The surface that this binder covered was a mixed one: a run of strands with the loops beside them, where tyrosines, phenylalanines and leucines sat among lysines and an arginine, and where one loop carried acidic residues. It belonged to a winged helix-turn-helix domain-containing protein from Enterobacterales, and the sequence modelled may be one domain of a longer protein. The binder was a nanobody of 121 residues. Both chains are numbered sequentially, so the nanobody numbers follow no antibody scheme.

The target sequence: MQNDETDMHMDDRIYGFVLDENTLFKIDTRKILFYSEDNFDQSIFFKAISLNETQARLLIYLLTYRHNIVINKNDILKGVWDEFDMSSSNQRLWQTVNILRRKLKSAGLAYDLISNERGHGYSIDGGRIKVLHIY

The starting nanobody: QVQLQESGGGLVQPGGSLRLSCAASGRTFSTYDSSWFRQAPGKEREFVAVAFWGAPDSFYADSVQGRFTVSRDDAKNTVYLQMNSLKPEDTAVYYCAILDDSSDDDVTIYWGQGTQVTVSS

Backbone model:
Amino acid sequence: MQNDETDMHMDDRIYGFVLDENTLFKIDTRKILFYSEDNFDQSIFFKAISLNETQARLLIYLLTYRHNIVINKNDILKGVWDEFDMSSSNQRLWQTVNILRRKLKSAGLAYDLISNERGHGYSIDGGRIKVLHIY
Amino acid sequence: QVQLQESGGGLVQPGGSLRLSCAASGRTFSTYDSSWFRQAPGKEREFVAVAFWGAPDSFYADSVQGRFTVSRDDAKNTVYLQMNSLKPEDTAVYYCAILDDSSDDDVTIYWGQGTQVTVSS
């Protein structure tokens, strides 16, 4: 049964999210994939960063609500942890967001996708986001 | 286990067209993202295009957007790269690749042997 608070969570109609012209987040395999046409001193033409289930759910949730001025932290905790029988806390959310930010940077993303909205939650720089739909 | 063989390369004049093919043998091809990369003389290998197995969309390098089209024929276990309006800077060895990203840990890339494309008058 789909969770009503996060009805875009693991939506069968979404294959993944284009995060920029070189970076794709695939939902089914929980991978951030980077495709580079340019090389400098290193042979980095393809890179893959894996997310665990919680990290992927968090990223999906944030991307799903990317149009909100602020994505409320209590709603995130409910939709990503509580509804999956996992303990939640503001510290766990903060840690998971930090891991996502590091993984997005490590994958080669050239901008800050996730911003803190102190005391309230997070926001998404959604201007480059495109949704890839399943056949 | 998966073996890839490219074909269709050759010598072509600027503005011309070529169609590359990549035939896969071995395991099921249709559940992998299929990609083309290229390596020009003296340069590192770079991304060209990817066809996603689960979505109709394709992702292209900026340098080939609008000129190249990637496609799949799952019945023939074959991926194609249609290259139009070819330029001298498209000269490279073109590699077919299959991206097996089903593992929780890593992505395994299966590479073809490559096919030479030379764009010269």
């Amino acid at each position: 049964m789909q969770n009503d608070e996060t009805d875009m969570h693991m939506d069968d109609r979404i294959y993944g999210f284009v995060l920029d012209e070189n970076t794709l987040f695939k939902i089914d395999t929980r991978k951030i994939l980077f495709y580079s046409e340019d090389n400098f001193d290193q042979s980095i033409f393809f890179k893959a960063i894996s997310l665990n289930e919680t990290q992927a759910r968090l990223l999906i949730y944030l991307l799903t609500y990317r149009h909100n001025i602020v994505i409320n932290k209590n709603d995130i905790l409910k939709g990503v942890w509580d509804e999956f029988d996992m303990s939640s806390s503001n510290q766990r959310l903060w840690q998971t967001v930090n891991i996502l930010r590091r993984k997005l940077k490590s994958a080669g993303l050239a901008y800050d996708l996730i911003s803190n909205e102190r005391g309230h939650g997070y926001s998404i720089d959604g201007g480059r986001i495109k949704v890839l739909h399943i056949y | 286990q998966v073996q890839l063989q490219e074909s269709g390369g050759g010598l072509v004049q600027p503005g011309g067209s070529l169609r590359l093919s990549c035939a896969a043998s071995g395991r099921t091809f249709s559940t992998y993202d299929s990609s083309w990369f290229r390596q020009a003389p003296g340069k590192e290998r770079e991304f060209v295009a990817v066809a996603f197995w689960g979505a109709p969309d394709s992702f292209y390098a900026d340098s080939v957007q609008g000129r190249f089209t990637v496609s799949r024929d799952d019945a023939k276990n074959t991926v194609y790269l249609q290259m139009n309006s070819l330029k001298p800077e498209d000269t490279a060895v073109y590699y077919c690749a299959i991206l097996d990203d089903s593992s929780d840990d890593d992505v395994t890339i299966y590479w073809g042997q490559g096919t030479q494309v030379t764009v010269s008058s």

Every effect on binding described here comes from a computed interface score rather than an experiment, and the structures were modelled too.

In the starting model, the binder's CDR1 and CDR3 placed Asp33 and Asp101 near target Lys26, and Asp104 near target Arg30. CDR2 laid Phe52 on target Tyr15, Leu24 and Leu132. Leu99, Val107 and Ile109 from CDR3 covered target Phe46, and framework residues lined the loop around target Glu37. The starting design was the first incumbent.

The first mutation was Ile109Val, in CDR3, where the isoleucine packed on target Phe46. The Ile109Val mutant was predicted to bind the target about as well, and the incumbent stayed. Val109 still packed on Phe46, probably because one small greasy side chain had replaced another. A few contacts elsewhere dropped out, among them a backbone hydrogen bond from Asp105 to target Ser50, without a predicted cost.

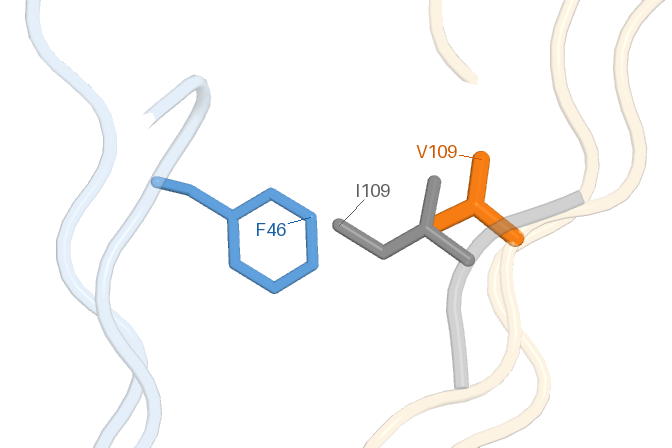
Ile109Val is shown beside target Phe46, with the old side chain gray, the new one orange and the target residue blue. These views use one predicted model apiece and draw its polar contacts as dashes; only those that persist from model to model count as bonds in the text.

The next mutant joined two CDR2 mutations, Gly54Leu + Phe59Arg. Gly54 made a backbone-to-backbone hydrogen bond with target Tyr135, while Phe59 packed on target Glu21, Asn22 and Tyr35. With both introduced, the interaction between binder and target was predicted to strengthen, and this double mutant became the incumbent. Leu54 kept the backbone bond and added packing on target Tyr15. Arg59 packed on Val18, and its side chain hydrogen-bonded to the backbone of Asp20 and Glu21. A polar, positive side chain plausibly suited that acidic stretch, but the two mutations came together, so neither could claim the gain.

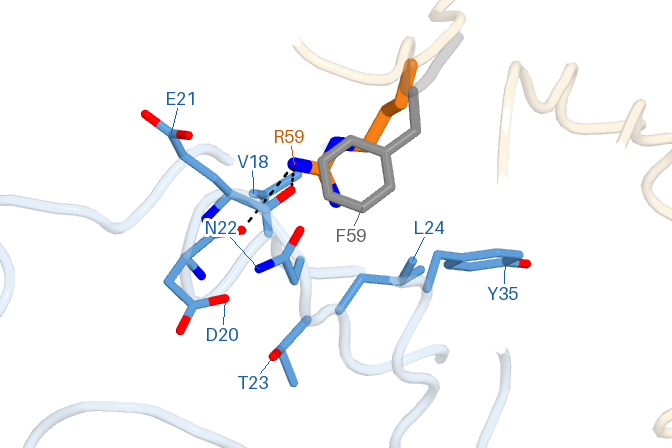
Phe59Arg is shown with target Val18, Asp20, Glu21 and Tyr35 among the residues nearby.

Then came Asp33Gln, in CDR1. Asp33 hydrogen-bonded to target Tyr15 and formed a salt bridge with target Lys26. Against the incumbent, the mutant was predicted to lose heavily on affinity, and it was dropped. The model gave no dependable placement for Gln33, so its new contacts could not be read. Glutamine is polar but uncharged, so the likely loss was the charge pairing with Lys26.

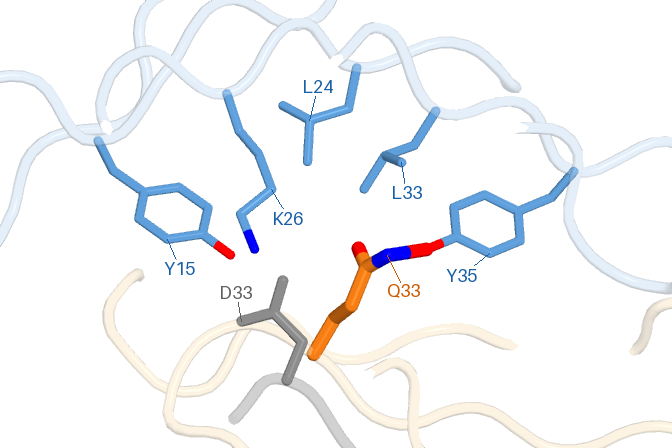
Asp33Gln is shown with target Tyr15 and Lys26 among the residues drawn.

The next mutant paired Asp33Leu + Leu99Glu. Asp33 had the same two partners as before, and Leu99, in CDR3, packed on target Tyr35 and Phe46. For this pair, the model expected binding to fall a long way, and the incumbent stayed. Neither new side chain was placed reliably. The pair removed a charge facing Lys26 and set one against an aromatic patch; either change could have hurt, and this mutant could not separate them.

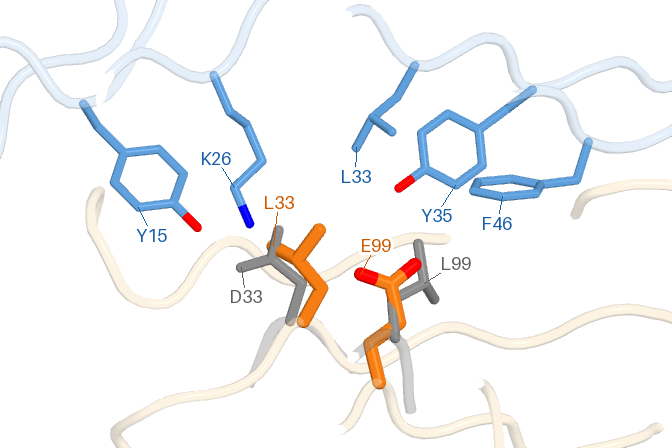
Asp33Leu and Leu99Glu are laid onto the earlier design's pose, near target Tyr15, Lys26, Tyr35 and Phe46.

Back in CDR2, Leu54Gly + Asp57Leu was tried. Leu54 packed on target Tyr15 and held the backbone bond with Tyr135; Asp57 packed on target Leu132 and, in the incumbent, formed a salt bridge with target Lys130. The double mutant was predicted to bind the target far worse and was not kept. The new positions were too uncertain to interpret. Leu54's greasy contact and Asp57's charge were both removed, so the blame remained shared.

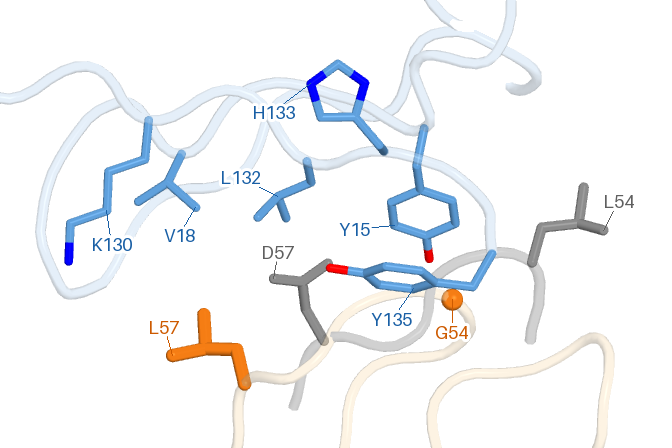
Leu54Gly and Asp57Leu are shown near target Tyr15, Lys130, Leu132 and Tyr135.

In CDR3, Leu99Phe + Ser102Gly followed. Leu99 packed on target Tyr35 and Phe46, while Ser102 came only marginally near target Thr29. Once both were introduced, the predicted interaction weakened, and the incumbent stayed. Phe99 still covered Tyr35 and Phe46, and Gly102 remained at the margin. Away from the mutations, binder Phe37 lost its packing on Tyr35 and Glu46 its contact with Glu37, while Asp101 gained a backbone hydrogen bond to Lys31. Perhaps the larger ring disturbed its surroundings, but the glycine had changed too.

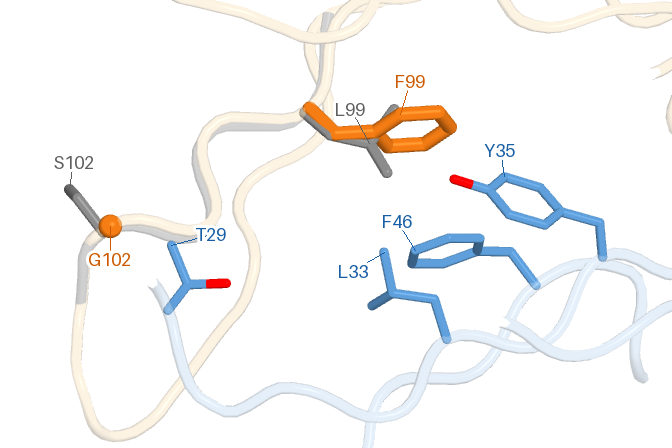
Leu99Phe and Ser102Gly are shown with target Thr29, Tyr35 and Phe46 among the residues drawn.

Ser103Met was a single mutation in the same loop. Ser103 met the target through its backbone, which hydrogen-bonded to Lys31. Against the incumbent, the mutant was predicted to lose on affinity, and it was set aside. Met103 kept that backbone bond, so the listed contacts did not explain the drop.

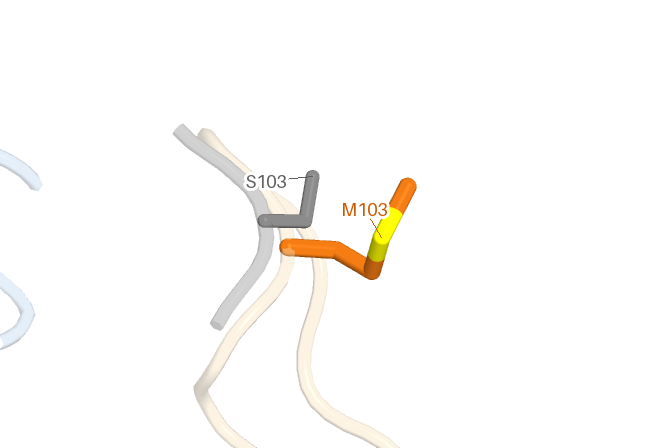
Ser103Met is shown alone, since no target residue lies close enough to be drawn.

Next came Pro56Thr + Asp57Asn in CDR2. Pro56 packed on target Tyr135, and Asp57 had its salt bridge with Lys130 and its packing on Leu132. For this pair, the model expected binding to fall sharply, and the incumbent stayed. No trustworthy contacts emerged for Thr56 or Asn57. Asparagine lacks the charge to pair with Lys130, but proline had gone as well, so the cause stayed open.

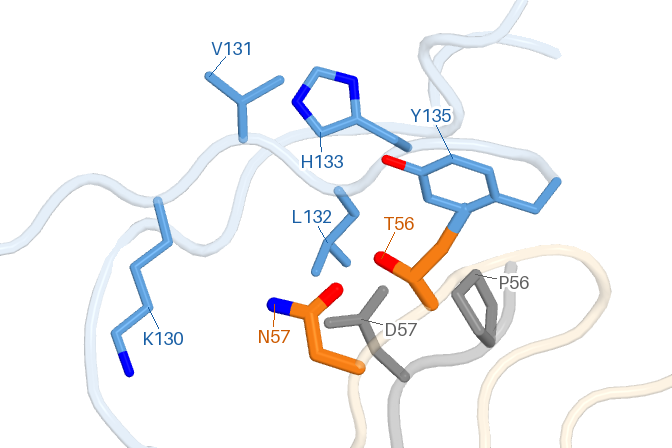
Pro56Thr and Asp57Asn are shown with target Lys130, Leu132 and Tyr135 among the residues drawn.

Ala55Gly was about as small as a mutation gets. Ala55 packed on target Tyr15. The mutant was nonetheless predicted to bind the target far worse, and it was not carried forward. Gly55 had no reliably modelled position. Glycine lacks alanine's methyl group, so lost packing on Tyr15 was a plausible part of the reason.

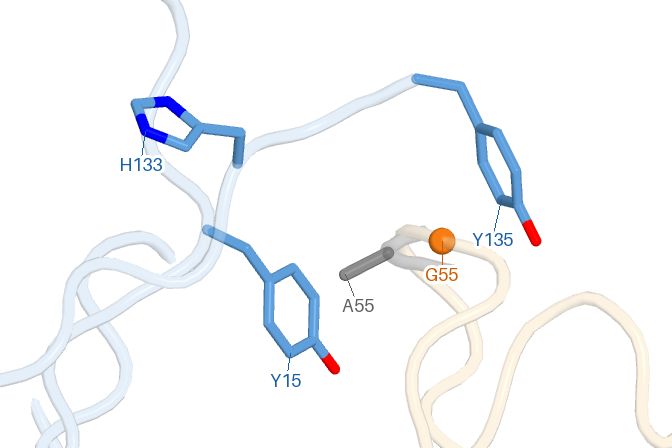
Ala55Gly is laid onto the earlier design's pose, near target Tyr15, His133 and Tyr135.

Asp33Leu was then tested by itself, again replacing the partner of Tyr15 and Lys26. With it in place, the predicted interaction weakened greatly, and the incumbent stayed. Leu33 could not be placed with confidence. Leucine, like glutamine, cannot supply the negative charge that faced Lys26. This single mutation was enough for a large predicted loss, though what Glu99 had added to the earlier pair remained unknown.

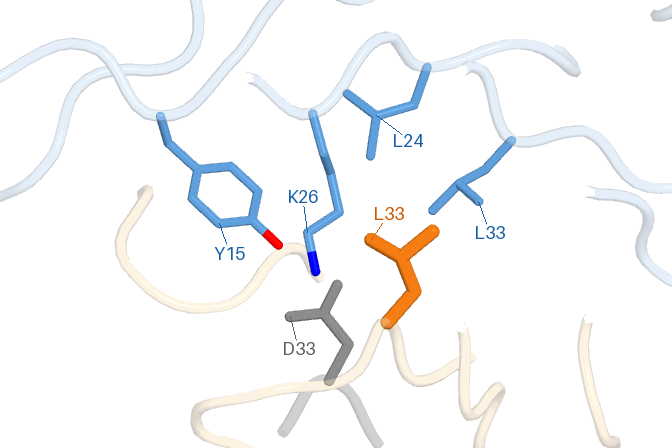
Asp33Leu is shown with target Tyr15 and Lys26 among the residues drawn.

Pro56Tyr also stood alone. Pro56 packed on target Tyr135. Against the incumbent, the mutant was predicted to lose badly on affinity, and it was dropped. The model left Tyr56's contacts unresolved. Proline's compact, rigid ring may have suited this spot in a way that a large, flexible side chain did not.

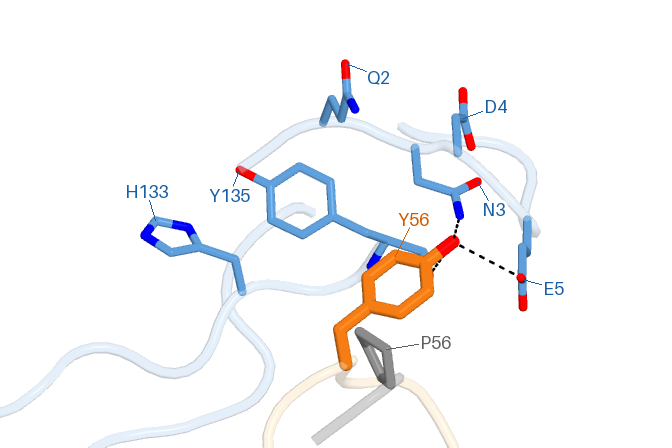
Pro56Tyr is shown with target Asp4, His133 and Tyr135 among the residues drawn.

At the CDR3 acid, the mutation was Asp101Ser. Asp101 formed a salt bridge with target Lys26, hydrogen-bonded to Thr29 and packed on both. For Asp101Ser, the model expected binding to fall far, and the incumbent stayed. Ser101 had no dependable pose. Serine is shorter and uncharged, so losing the pairing with Lys26 was the likely reason.

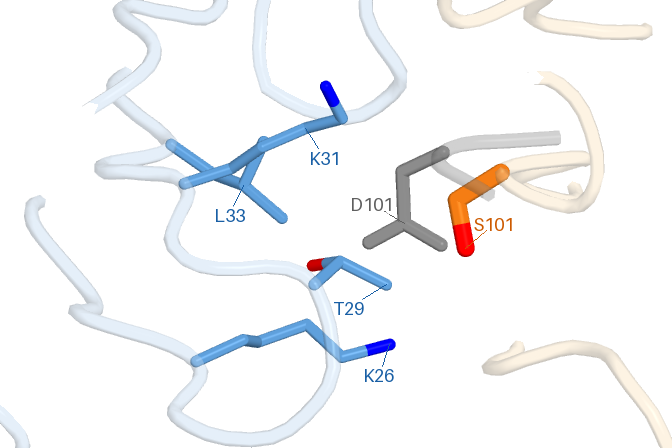
Asp101Ser is shown near target Lys26, Thr29 and Lys31.

Nearby, Ser102Lys + Asp104Glu was tried. Ser102 had only its marginal approach to Thr29, while Asp104 formed a salt bridge with target Arg30 and a backbone hydrogen bond to Ser50. The double mutant was predicted to bind about as well as the incumbent, which kept its place. Glu104 kept both contacts and added a backbone bond to Lys31; Lys102 gained nothing notable. Keeping the acid opposite Arg30 probably helped hold the balance.

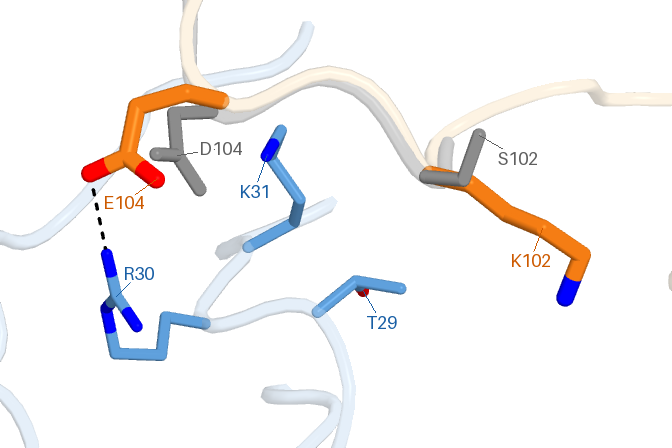
Ser102Lys and Asp104Glu are shown near target Thr29, Arg30 and Lys31.

Asp33Tyr + Val107Ile came next. Asp33 had its usual bonds to Tyr15 and Lys26, and Val107 packed on target Lys31, Phe46 and Ala48. Once both were introduced, the predicted interaction weakened drastically, and the incumbent stayed. Neither new residue was placed convincingly. Tyrosine again removed the charge facing Lys26, a likely contributor; Ile107 could not be judged separately.

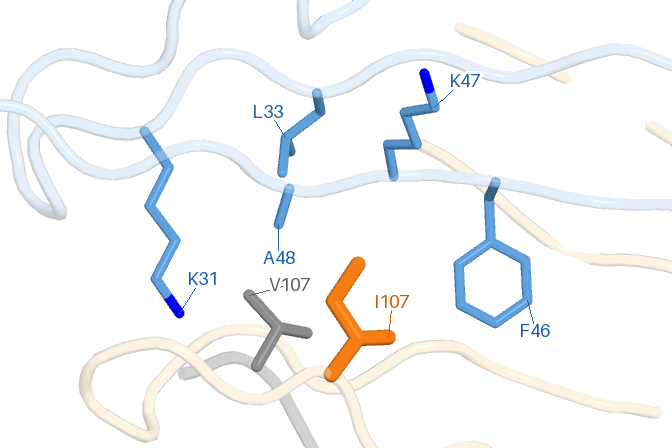
Val107Ile is shown with target Lys31, Phe46 and Ala48 among the residues drawn.

Asp101Glu returned to the acid that met Lys26 and Thr29. Against the incumbent, the mutant was predicted to win on affinity, and it became the new incumbent. Glu101 kept the salt bridge and the hydrogen bond, and now packed on Thr29 and Lys31. The same charge on a longer side chain probably reached more of the surface. Elsewhere, Val50 gained packing on Tyr35, while Asp57 lost its salt bridge with Lys130.

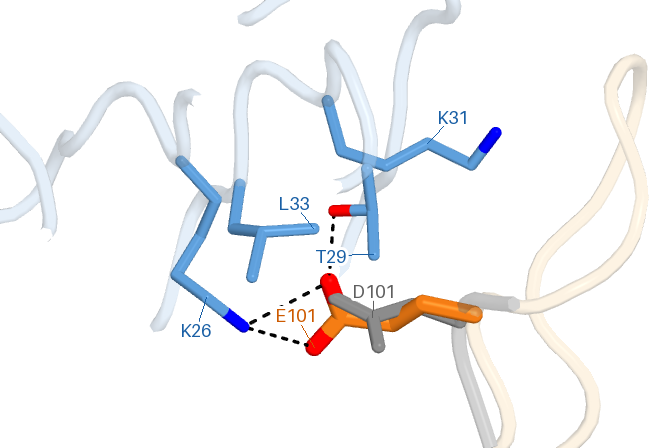
Asp101Glu is shown near target Lys26, Thr29 and Lys31.

Phe52Gln + Pro56Ser was built on that design. Phe52 packed on target Tyr15, Leu24 and Leu132, and Pro56 on Tyr135. For this pair, the model expected binding to fall steeply, and the incumbent stayed. Both replacements lacked a confident placement. Polar glutamine was a poor match for a greasy pocket, but the change at Pro56 may have contributed.

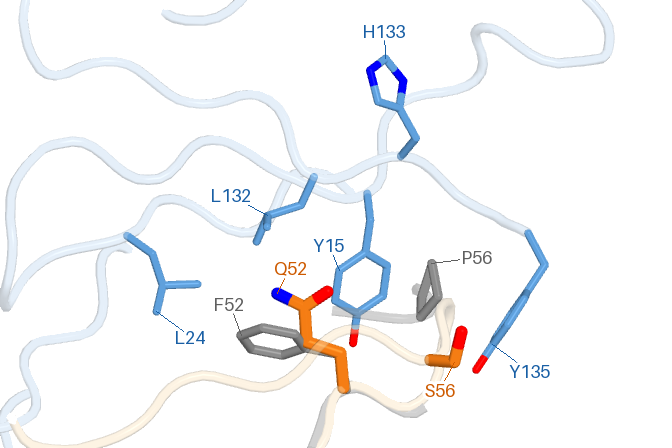
Phe52Gln and Pro56Ser are laid onto the earlier design's pose, near target Tyr15, Leu24, Leu132 and Tyr135.

The overall best was therefore the starting nanobody with Gly54Leu, Phe59Arg and Asp101Glu. It was predicted to bind far better than the start, though confidence in its modelled interface was only moderate.

The final nanobody: QVQLQESGGGLVQPGGSLRLSCAASGRTFSTYDSSWFRQAPGKEREFVAVAFWLAPDSRYADSVQGRFTVSRDDAKNTVYLQMNSLKPEDTAVYYCAILDESSDDDVTIYWGQGTQVTVSS

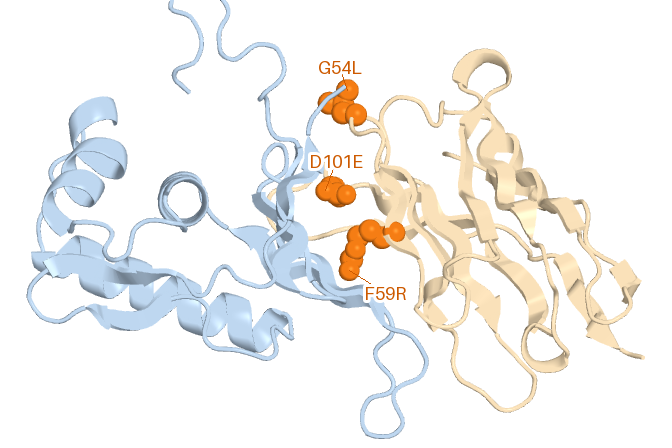
The whole final complex is shown with the target pale blue, the binder pale orange and the side chains that differ from the start as orange spheres.

So what did this target seem to want? The predictions favored acids opposite its basic residues: Asp at 33, where Gln and Leu each failed alone, and Glu at 101, where Asp was good and Ser poor. At 104, either acid appeared acceptable opposite Arg30. In CDR2, they favored keeping Ala55 and Pro56, and probably aromatic Phe52 over Tyr15, Leu24 and Leu132. Leu54 and Arg59 were favored as a pair, their separate shares unknown. Asp57 was best left alone, though it was only ever changed alongside a neighbor. Over Phe46, Val or Ile served at 109, and Leu99 was the safer choice. Ser103 was also better kept, for reasons the contacts did not show. Above all, the predictions advised against removing the acids that faced Lys26.